# Substitutions in a minibinder against a Bacteroidota ABC transporter

The starting design was a 77-residue minibinder, modelled with its second strand paired alongside a strand near the C-terminus of the target, an ABC transporter from Bacteroidota (possibly a single domain of it).

Target sequence: MNIVLENKGVKTDYFYVPPFVLGEGEVVVLFLSNGGYFYDTEMFLKDIFCDTTKRENVIIHKKMTFVEHFKESSFRRTFYPTTVGEYLRKNANLNDPFSKKIYEIEWITSKTKMNSLAGKPRRLLCLYAALSKTKDIVFDLVGVDPKGSDFIFKMVKKAIENGGSAILLDSFPDMKEHASKYIEVEWNKDMLPPVKEFKLNLNKNN

Starting binder sequence: MRRVEAPDEESLLDMAQEFLEEVGKDIVLEIKVYPSKSGVIEADVFLEFSPDLSEDEREEIREKYEEFADDVESDFN

Predicted starting complex, target first:
Amino acid sequence: MNIVLENKGVKTDYFYVPPFVLGEGEVVVLFLSNGGYFYDTEMFLKDIFCDTTKRENVIIHKKMTFVEHFKESSFRRTFYPTTVGEYLRKNANLNDPFSKKIYEIEWITSKTKMNSLAGKPRRLLCLYAALSKTKDIVFDLVGVDPKGSDFIFKMVKKAIENGGSAILLDSFPDMKEHASKYIEVEWNKDMLPPVKEFKLNLNKNN
Amino acid sequence: MRRVEAPDEESLLDMAQEFLEEVGKDIVLEIKVYPSKSGVIEADVFLEFSPDLSEDEREEIREKYEEFADDVESDFN
């Protein structure tokens, strides 16, 4: 088995990532279940796994690419919205079949505006663009419902089974049964600040 | 449920109030705001319907709810 990444354990004040090895053809799921620090933890870990930040306990044998979410300014969204075709020209290898897979969704064309995409189609586009360039990815499924998440997970697993690798940074527990390796981040709950809750309706809120 | 990112709690709650006013029906948004050290917030937004709403009304509201959640993320991003 060719090793892509070796994690001997990452410990911070807030959490601990137990050891794991990522091999070629494997999808490792890191379950960040607490939600409370999901974004900060995701950003911290993707920088380590994508070799942007060095960590002595993490040995990188092959560079991985984090699959970004699409973002644009409110001004651009209002006046010059990015189209699917424009996104792919900037972010994909147009010679690779993955750069065209989003068009299998019948209502999507190269002129479709990115801001009209949500959930599964929006995340798929970013993943297809990344997979057109590399088969070694770190990604999340934020904004995707459970059925869409199942579809995307199976697509990624298929895309990398013959020579790629993936790390899913996940907040849903339903991937455990399908992962090559399933790693639960251990939280130091005493260090986590409390969650705020709000209940809003048309009358007086809170 | 939708998980969203927002620049701050006040912006998220303001957008949620606008959504409630746009819908104009008997619904509830439950919002759990998670702490963050990066200056962005994460939140889970849960939509609850009054029992009196018809299935057609619920479907229309779900579509607006998904749009609202996307707008929260698009305006932040």

Binder Leu29, Ile31 and Val33 made backbone hydrogen bonds with target Leu200, Phe198 and Lys196, while Leu13 and Leu20 of the binder's first helix rested on the same strand. The binder loop around Lys37 met target Tyr14, Tyr39 and Asp40. All structures and binding effects here are a model's presumably reasonable guesses, and none was measured. Each mutant was made from, and compared with, the best design so far, called the baseline.

1. N77Q was predicted to leave binding about the same and was not kept. The binder's terminal asparagine had only grazed target Phe70, Lys71 and Glu72. The longer glutamine hydrogen-bonded to target His69 and, through its backbone, to target Arg122, without evident benefit.

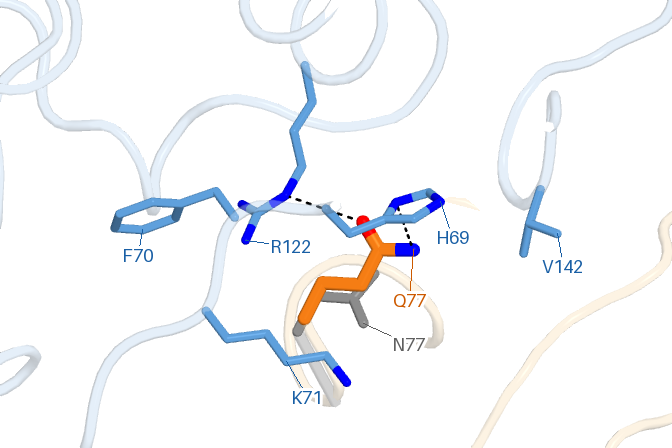
N77Q near target His69, Lys71 and Arg122, with the old binder laid onto the new pose, the old side chain gray, the new one orange and target residues blue. Only one of the repeated predictions is pictured each time, with dashes for its possible hydrogen bonds; the text counts only contacts that most of the models share.

2. E42F was predicted to improve binding greatly and became the baseline. On the binder's third strand, glutamate had lain against target Phe38 and Tyr39 and hydrogen-bonded to the latter's backbone. Phenylalanine gave up that bond but kept both aromatic neighbours and also reached target Glu42 and Val142. A ring probably suits this largely hydrophobic patch better than a carboxylate, especially with a target acid nearby. Binder Arg3 also gained contacts with target Val142, Gly143 and Asp170.

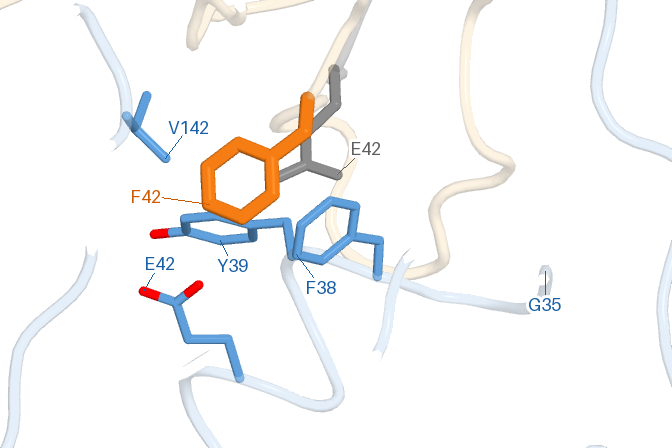
E42F among target Phe38, Tyr39, Glu42 and Val142.

3. P35L+E73N was predicted to impair binding severely and was discarded. In the baseline, binder loop residue Pro35 nestled against target Gly36, Tyr37, Pro193 and Val195, and Glu73 in the binder's second helix met target Ala118, Gly119 and Arg122. The mutant could not be placed reliably, so its contacts are unknown. Lost loop rigidity or lost charge near target Arg122 could each be responsible.

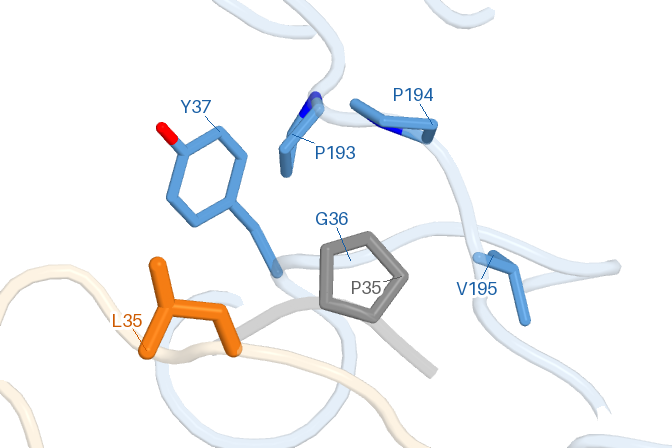
P35L with target Gly36, Tyr37, Pro193 and Val195.

4. For M1F+L20Y, the prediction was strongly impaired binding, and the baseline stood. At the binder's N-terminus, Phe1 kept methionine's contact with target Phe172 and added Pro146. Binder Tyr20 lay on target Leu200 and Asn201, as leucine had. Elsewhere, binder Glu73 lost its hold on target Ala118, Gly119 and Arg122, suggesting that one or both rings disturbed the overall fit.

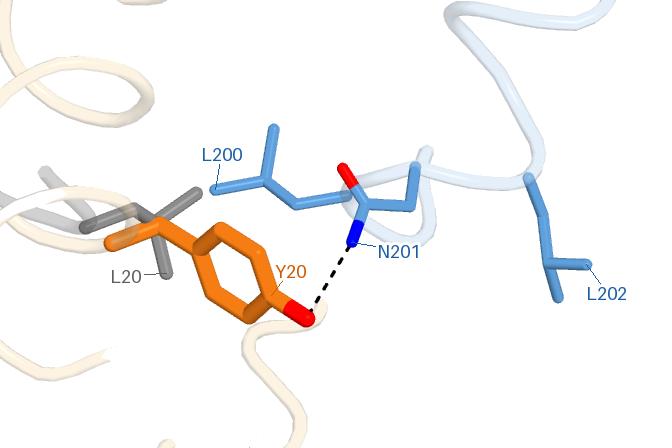
L20Y beside target Leu200, Asn201 and Leu202.

5. K37E was predicted to impair binding greatly and was dropped. Like lysine, glutamate in this binder loop touched target Tyr14 and Tyr37 and bonded through its backbone to target Asp40. Binder Arg2 and Arg3, however, lost their hydrogen bonds to target Gly143. The unchanged local contacts did not explain so large an effect.

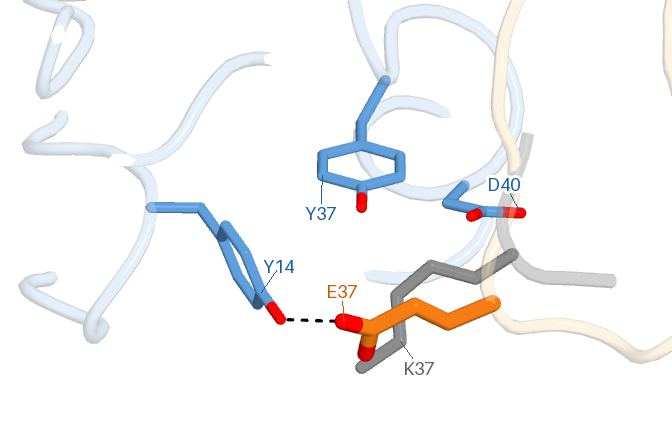
K37E with target Tyr14, Tyr37 and Asp40.

6. Together, I31V+S74R were predicted to improve binding, and both joined E42F in the baseline. Binder Val31 preserved the backbone pairing with target Phe198. In the binder's second helix, Arg74 retained serine's backbone bond to target Arg77, added a hydrogen bond to the backbone of target Ser116 and leaned on target Ala118. Arginine's reach was a plausible cause, though this pair alone could not establish it.

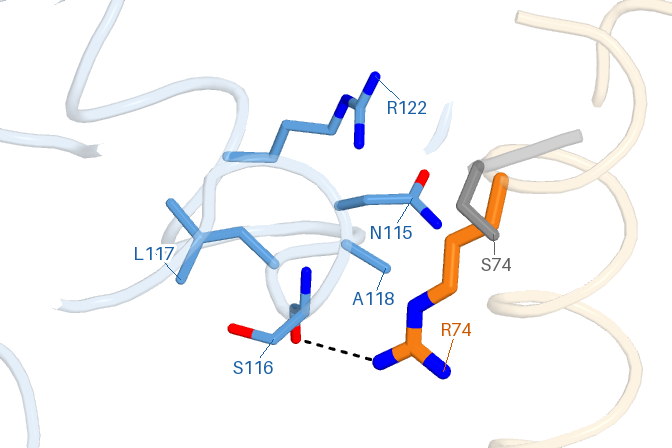
S74R near target Ser116, Ala118 and Arg122.

7. E5Y+V31I was predicted to impair binding and was not adopted. On the binder's first strand, Glu5 had formed a salt bridge with target Lys71. Tyrosine instead settled against target Phe38, Tyr39 and Val142 and hydrogen-bonded to target Glu42. Binder Arg3 lost contact with target Phe38 and Val142, so the ring may have competed for an occupied surface. Binder Ile31 kept the strand pairing.

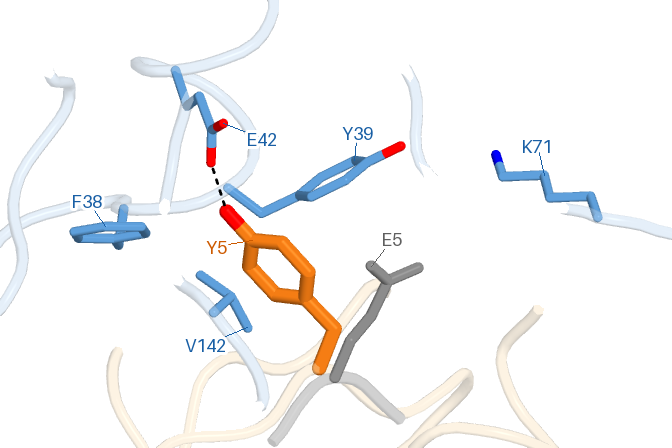
E5Y with target Phe38, Tyr39, Glu42, Lys71 and Val142.

8. V31I alone left predicted binding essentially unchanged, so valine stayed. Either residue paired with target Phe198 through the backbone, and both are branched side chains well suited to strands. This reversal pointed to S74R as the source of the gain in mutant 6, and to E5Y as the source of the loss in mutant 7.

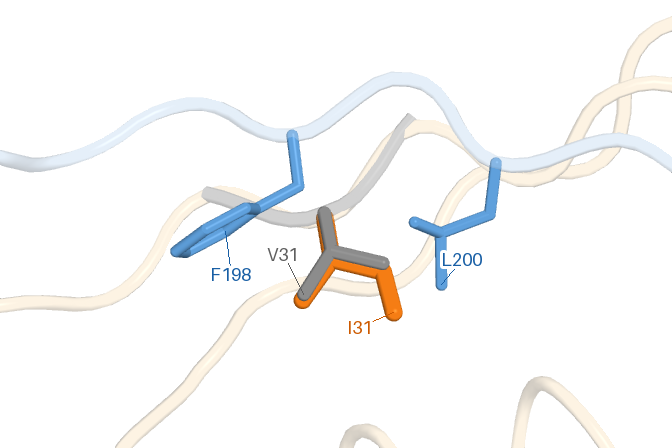
V31I beside target Phe198 and Leu200.

9. V28T+K37E was predicted to make little difference to binding and was not kept. On the binder's second strand, Thr28 rested on target Lys199 as valine had. Binder Glu37 lost contact with target Tyr14 and brought its negative charge close to target Asp40, while keeping the backbone bond. The contacts did not explain why the heavy penalty of mutant 5 was absent; both the baseline and the accompanying substitution differed.

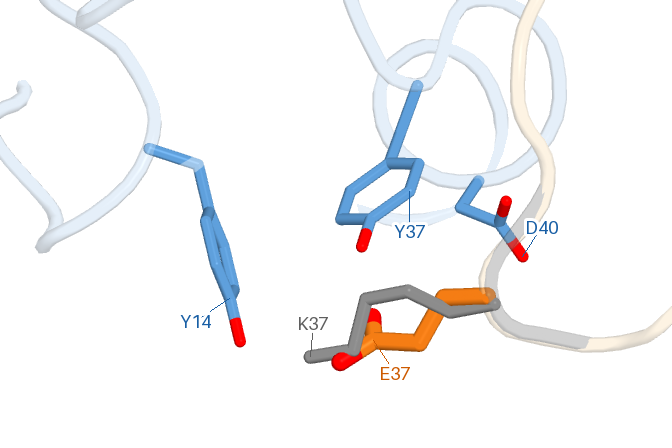
K37E near target Tyr14, Tyr37 and Asp40.

10. With F76W, predicted binding held level, and the baseline was retained. Phenylalanine at the end of the binder's second helix had no consistent target contact, and tryptophan merely brushed target Lys71. The larger ring apparently had little to engage.

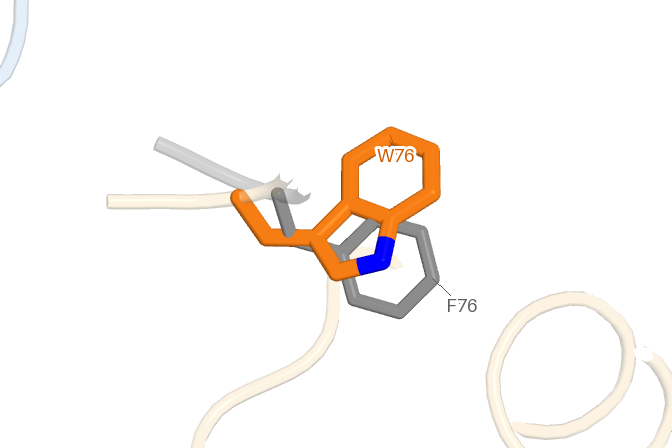
F76W, with no target residue close enough to be drawn.

11. L20F was predicted to impair binding sharply and was rejected. The ring kept leucine's contacts with target Leu200 and Asn201 and extended to Asn205. Along the paired strands, binder Val28 came away from target Lys199, and binder Glu30 approached the like charge of target Glu197. Taken with mutant 4, this suggested that an aromatic ring is too bulky at binder position 20.

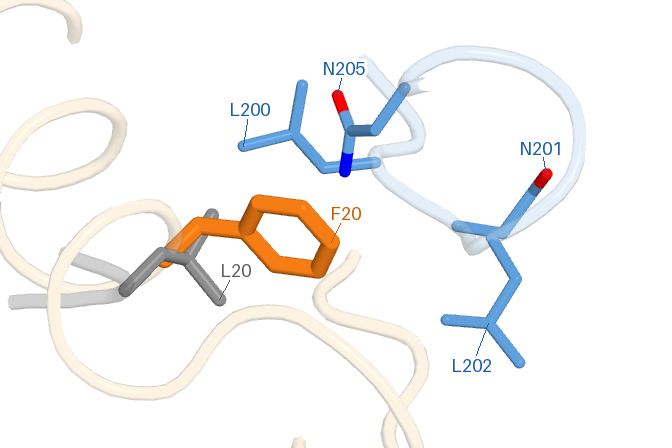
L20F with target Leu200, Asn201 and Asn205.

12. V28T+V31I had no appreciable effect on predicted binding and was set aside. Binder Thr28 still touched target Lys199, and binder Ile31 still paired with target Phe198. The strand seemed to tolerate exchanges among similarly branched residues.

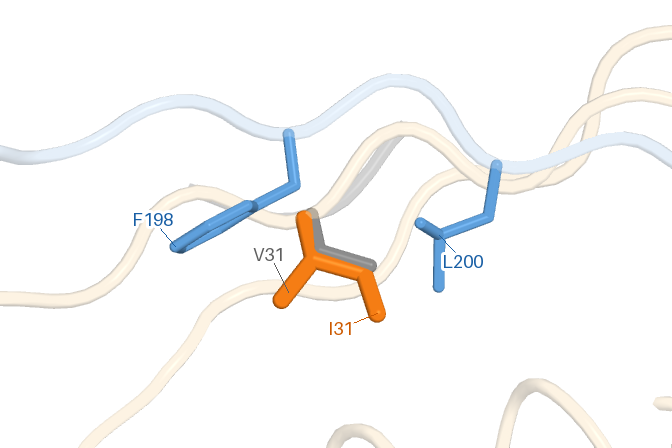
V31I near target Phe198 and Leu200.

13. E5Y+Q17R was predicted to impair binding, so neither was carried forward. In the binder's first helix, Gln17 had skimmed target Asn201, whereas arginine lay against target Asn205. Binder Tyr5 again traded the salt bridge with target Lys71 for the aromatic patch, and binder Arg3 lost target Phe38, Val142 and its salt bridge to Asp170. The resemblance to mutant 7 made tyrosine the likelier cause.

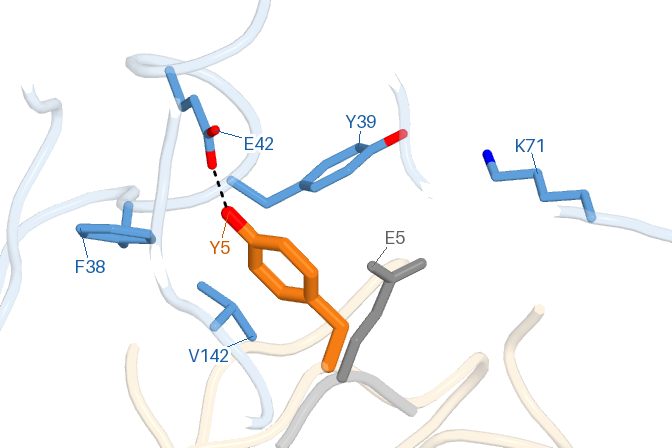
E5Y among target Phe38, Tyr39, Lys71 and Val142.

14. Binding of F76W+N77Q was predicted to roughly match the baseline, which stayed. Binder Trp76, like phenylalanine, found no lasting partner. Binder Gln77 kept asparagine's contact with target Lys71 and added a hydrogen bond to target His69, perhaps worth little at a chain end where water can compete.

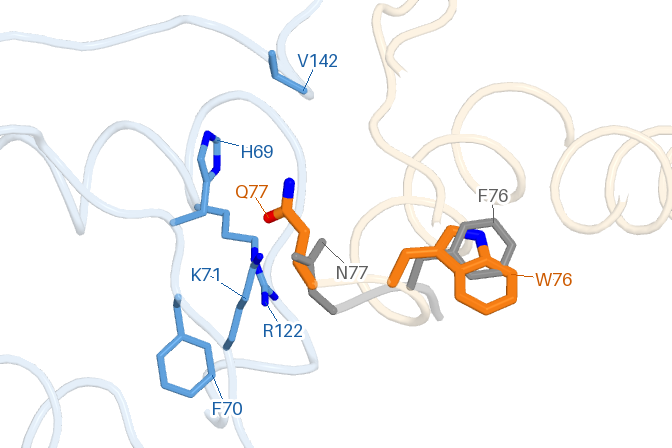
N77Q and F76W, with target His69, Phe70 and Lys71.

15. Y34F+N77Q was predicted to be neutral for binding and was not retained. In the binder loop, Phe34 lost tyrosine's hydrogen bond to the backbone of target Ser33 but stayed against target Ser33, Phe38 and Val195. Binder Gln77 left target Lys71 for bonds to target His69 and Arg77. The tyrosine hydroxyl appeared dispensable, at least in this combination.

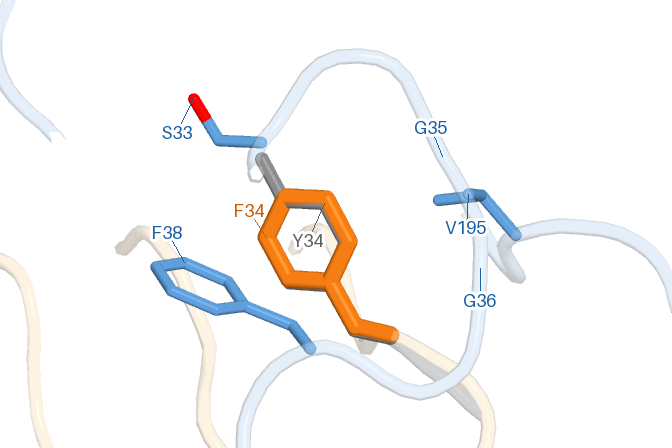
Y34F with target Ser33, Phe38 and Val195.

16. N77Q, now alone on the current baseline, was predicted neither to improve nor to impair binding and was not kept. Glutamine exchanged asparagine's contact with target Lys71 for a hydrogen bond to target His69, apparently an even trade.

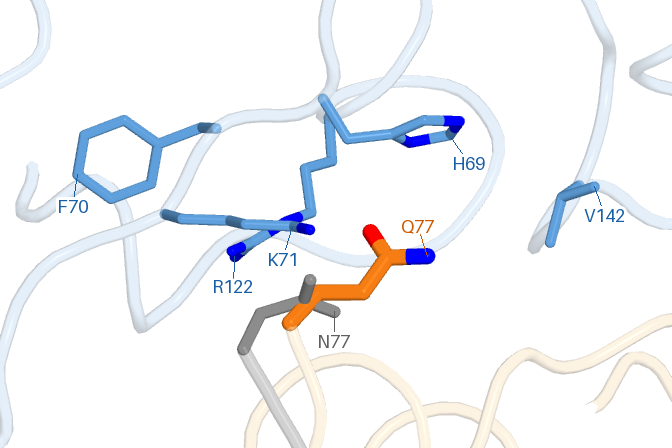
N77Q near target His69, Phe70 and Lys71.

17. K37Y was predicted to impair binding heavily and was discarded. The new tyrosine kept lysine's contacts with target Tyr14, Tyr37 and Asp40 and added hydrogen bonds to target Thr41. However, the binder shifted, separating its Met1 from target Phe172 and its Arg2 from target Gly143 and Asp145. Accommodating the ring probably cost more elsewhere than it gained locally.

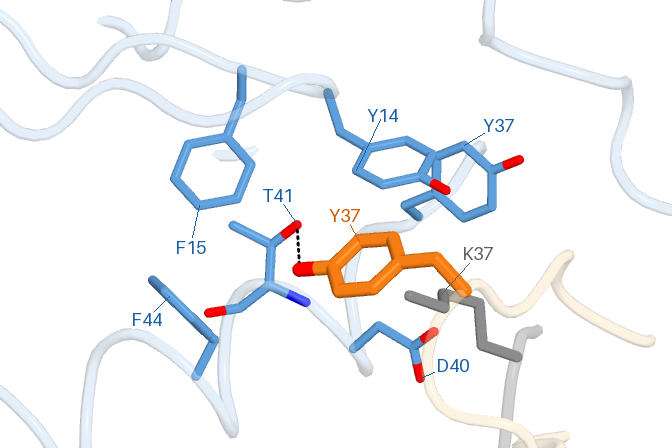
K37Y with target Tyr14, Tyr37, Asp40 and Thr41.

The best design overall was mutant 6, carrying I31V+E42F+S74R. Its interface was modelled with confidence, and it was predicted to bind far better than the starting design.

Final binder sequence: MRRVEAPDEESLLDMAQEFLEEVGKDIVLEVKVYPSKSGVIFADVFLEFSPDLSEDEREEIREKYEEFADDVERDFN

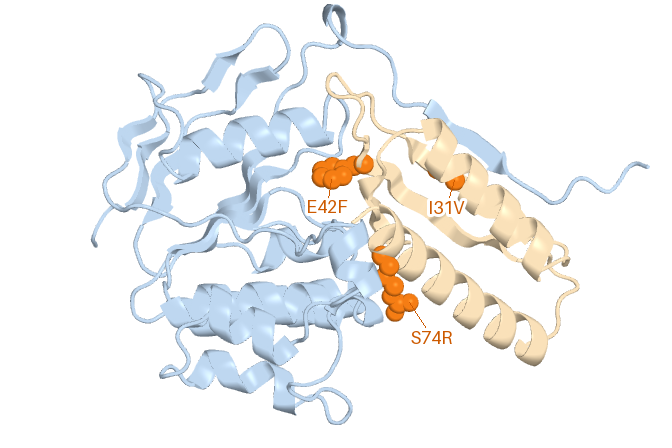
The final complex, with the target pale blue, the binder pale orange and the side chains changed by I31V+E42F+S74R as orange spheres.

Against this target, the predictions favor a binder that pairs its backbone at positions 29, 31 and 33 with target residues 196 to 200, with either valine or isoleucine at 31. The clearest side-chain gains came from phenylalanine at binder position 42, against target Phe38, Tyr39 and Val142, and arginine at binder position 74, reaching target Ser116 and Ala118. The predictions also favor keeping binder Arg2 and Arg3 seated near target Gly143, an acid at binder position 5 facing target Lys71, and leucine at binder position 20. Binder Pro35 and Glu73 are best retained, although they were only changed together. Lysine is the safest choice at binder position 37, where glutamate was tolerated in just one setting. The changes to avoid in the binder are aromatic rings at positions 5, 20 and 37, which came with lost contacts elsewhere, while those tried at 28, 34, 76 and 77 offered no clear predicted gain.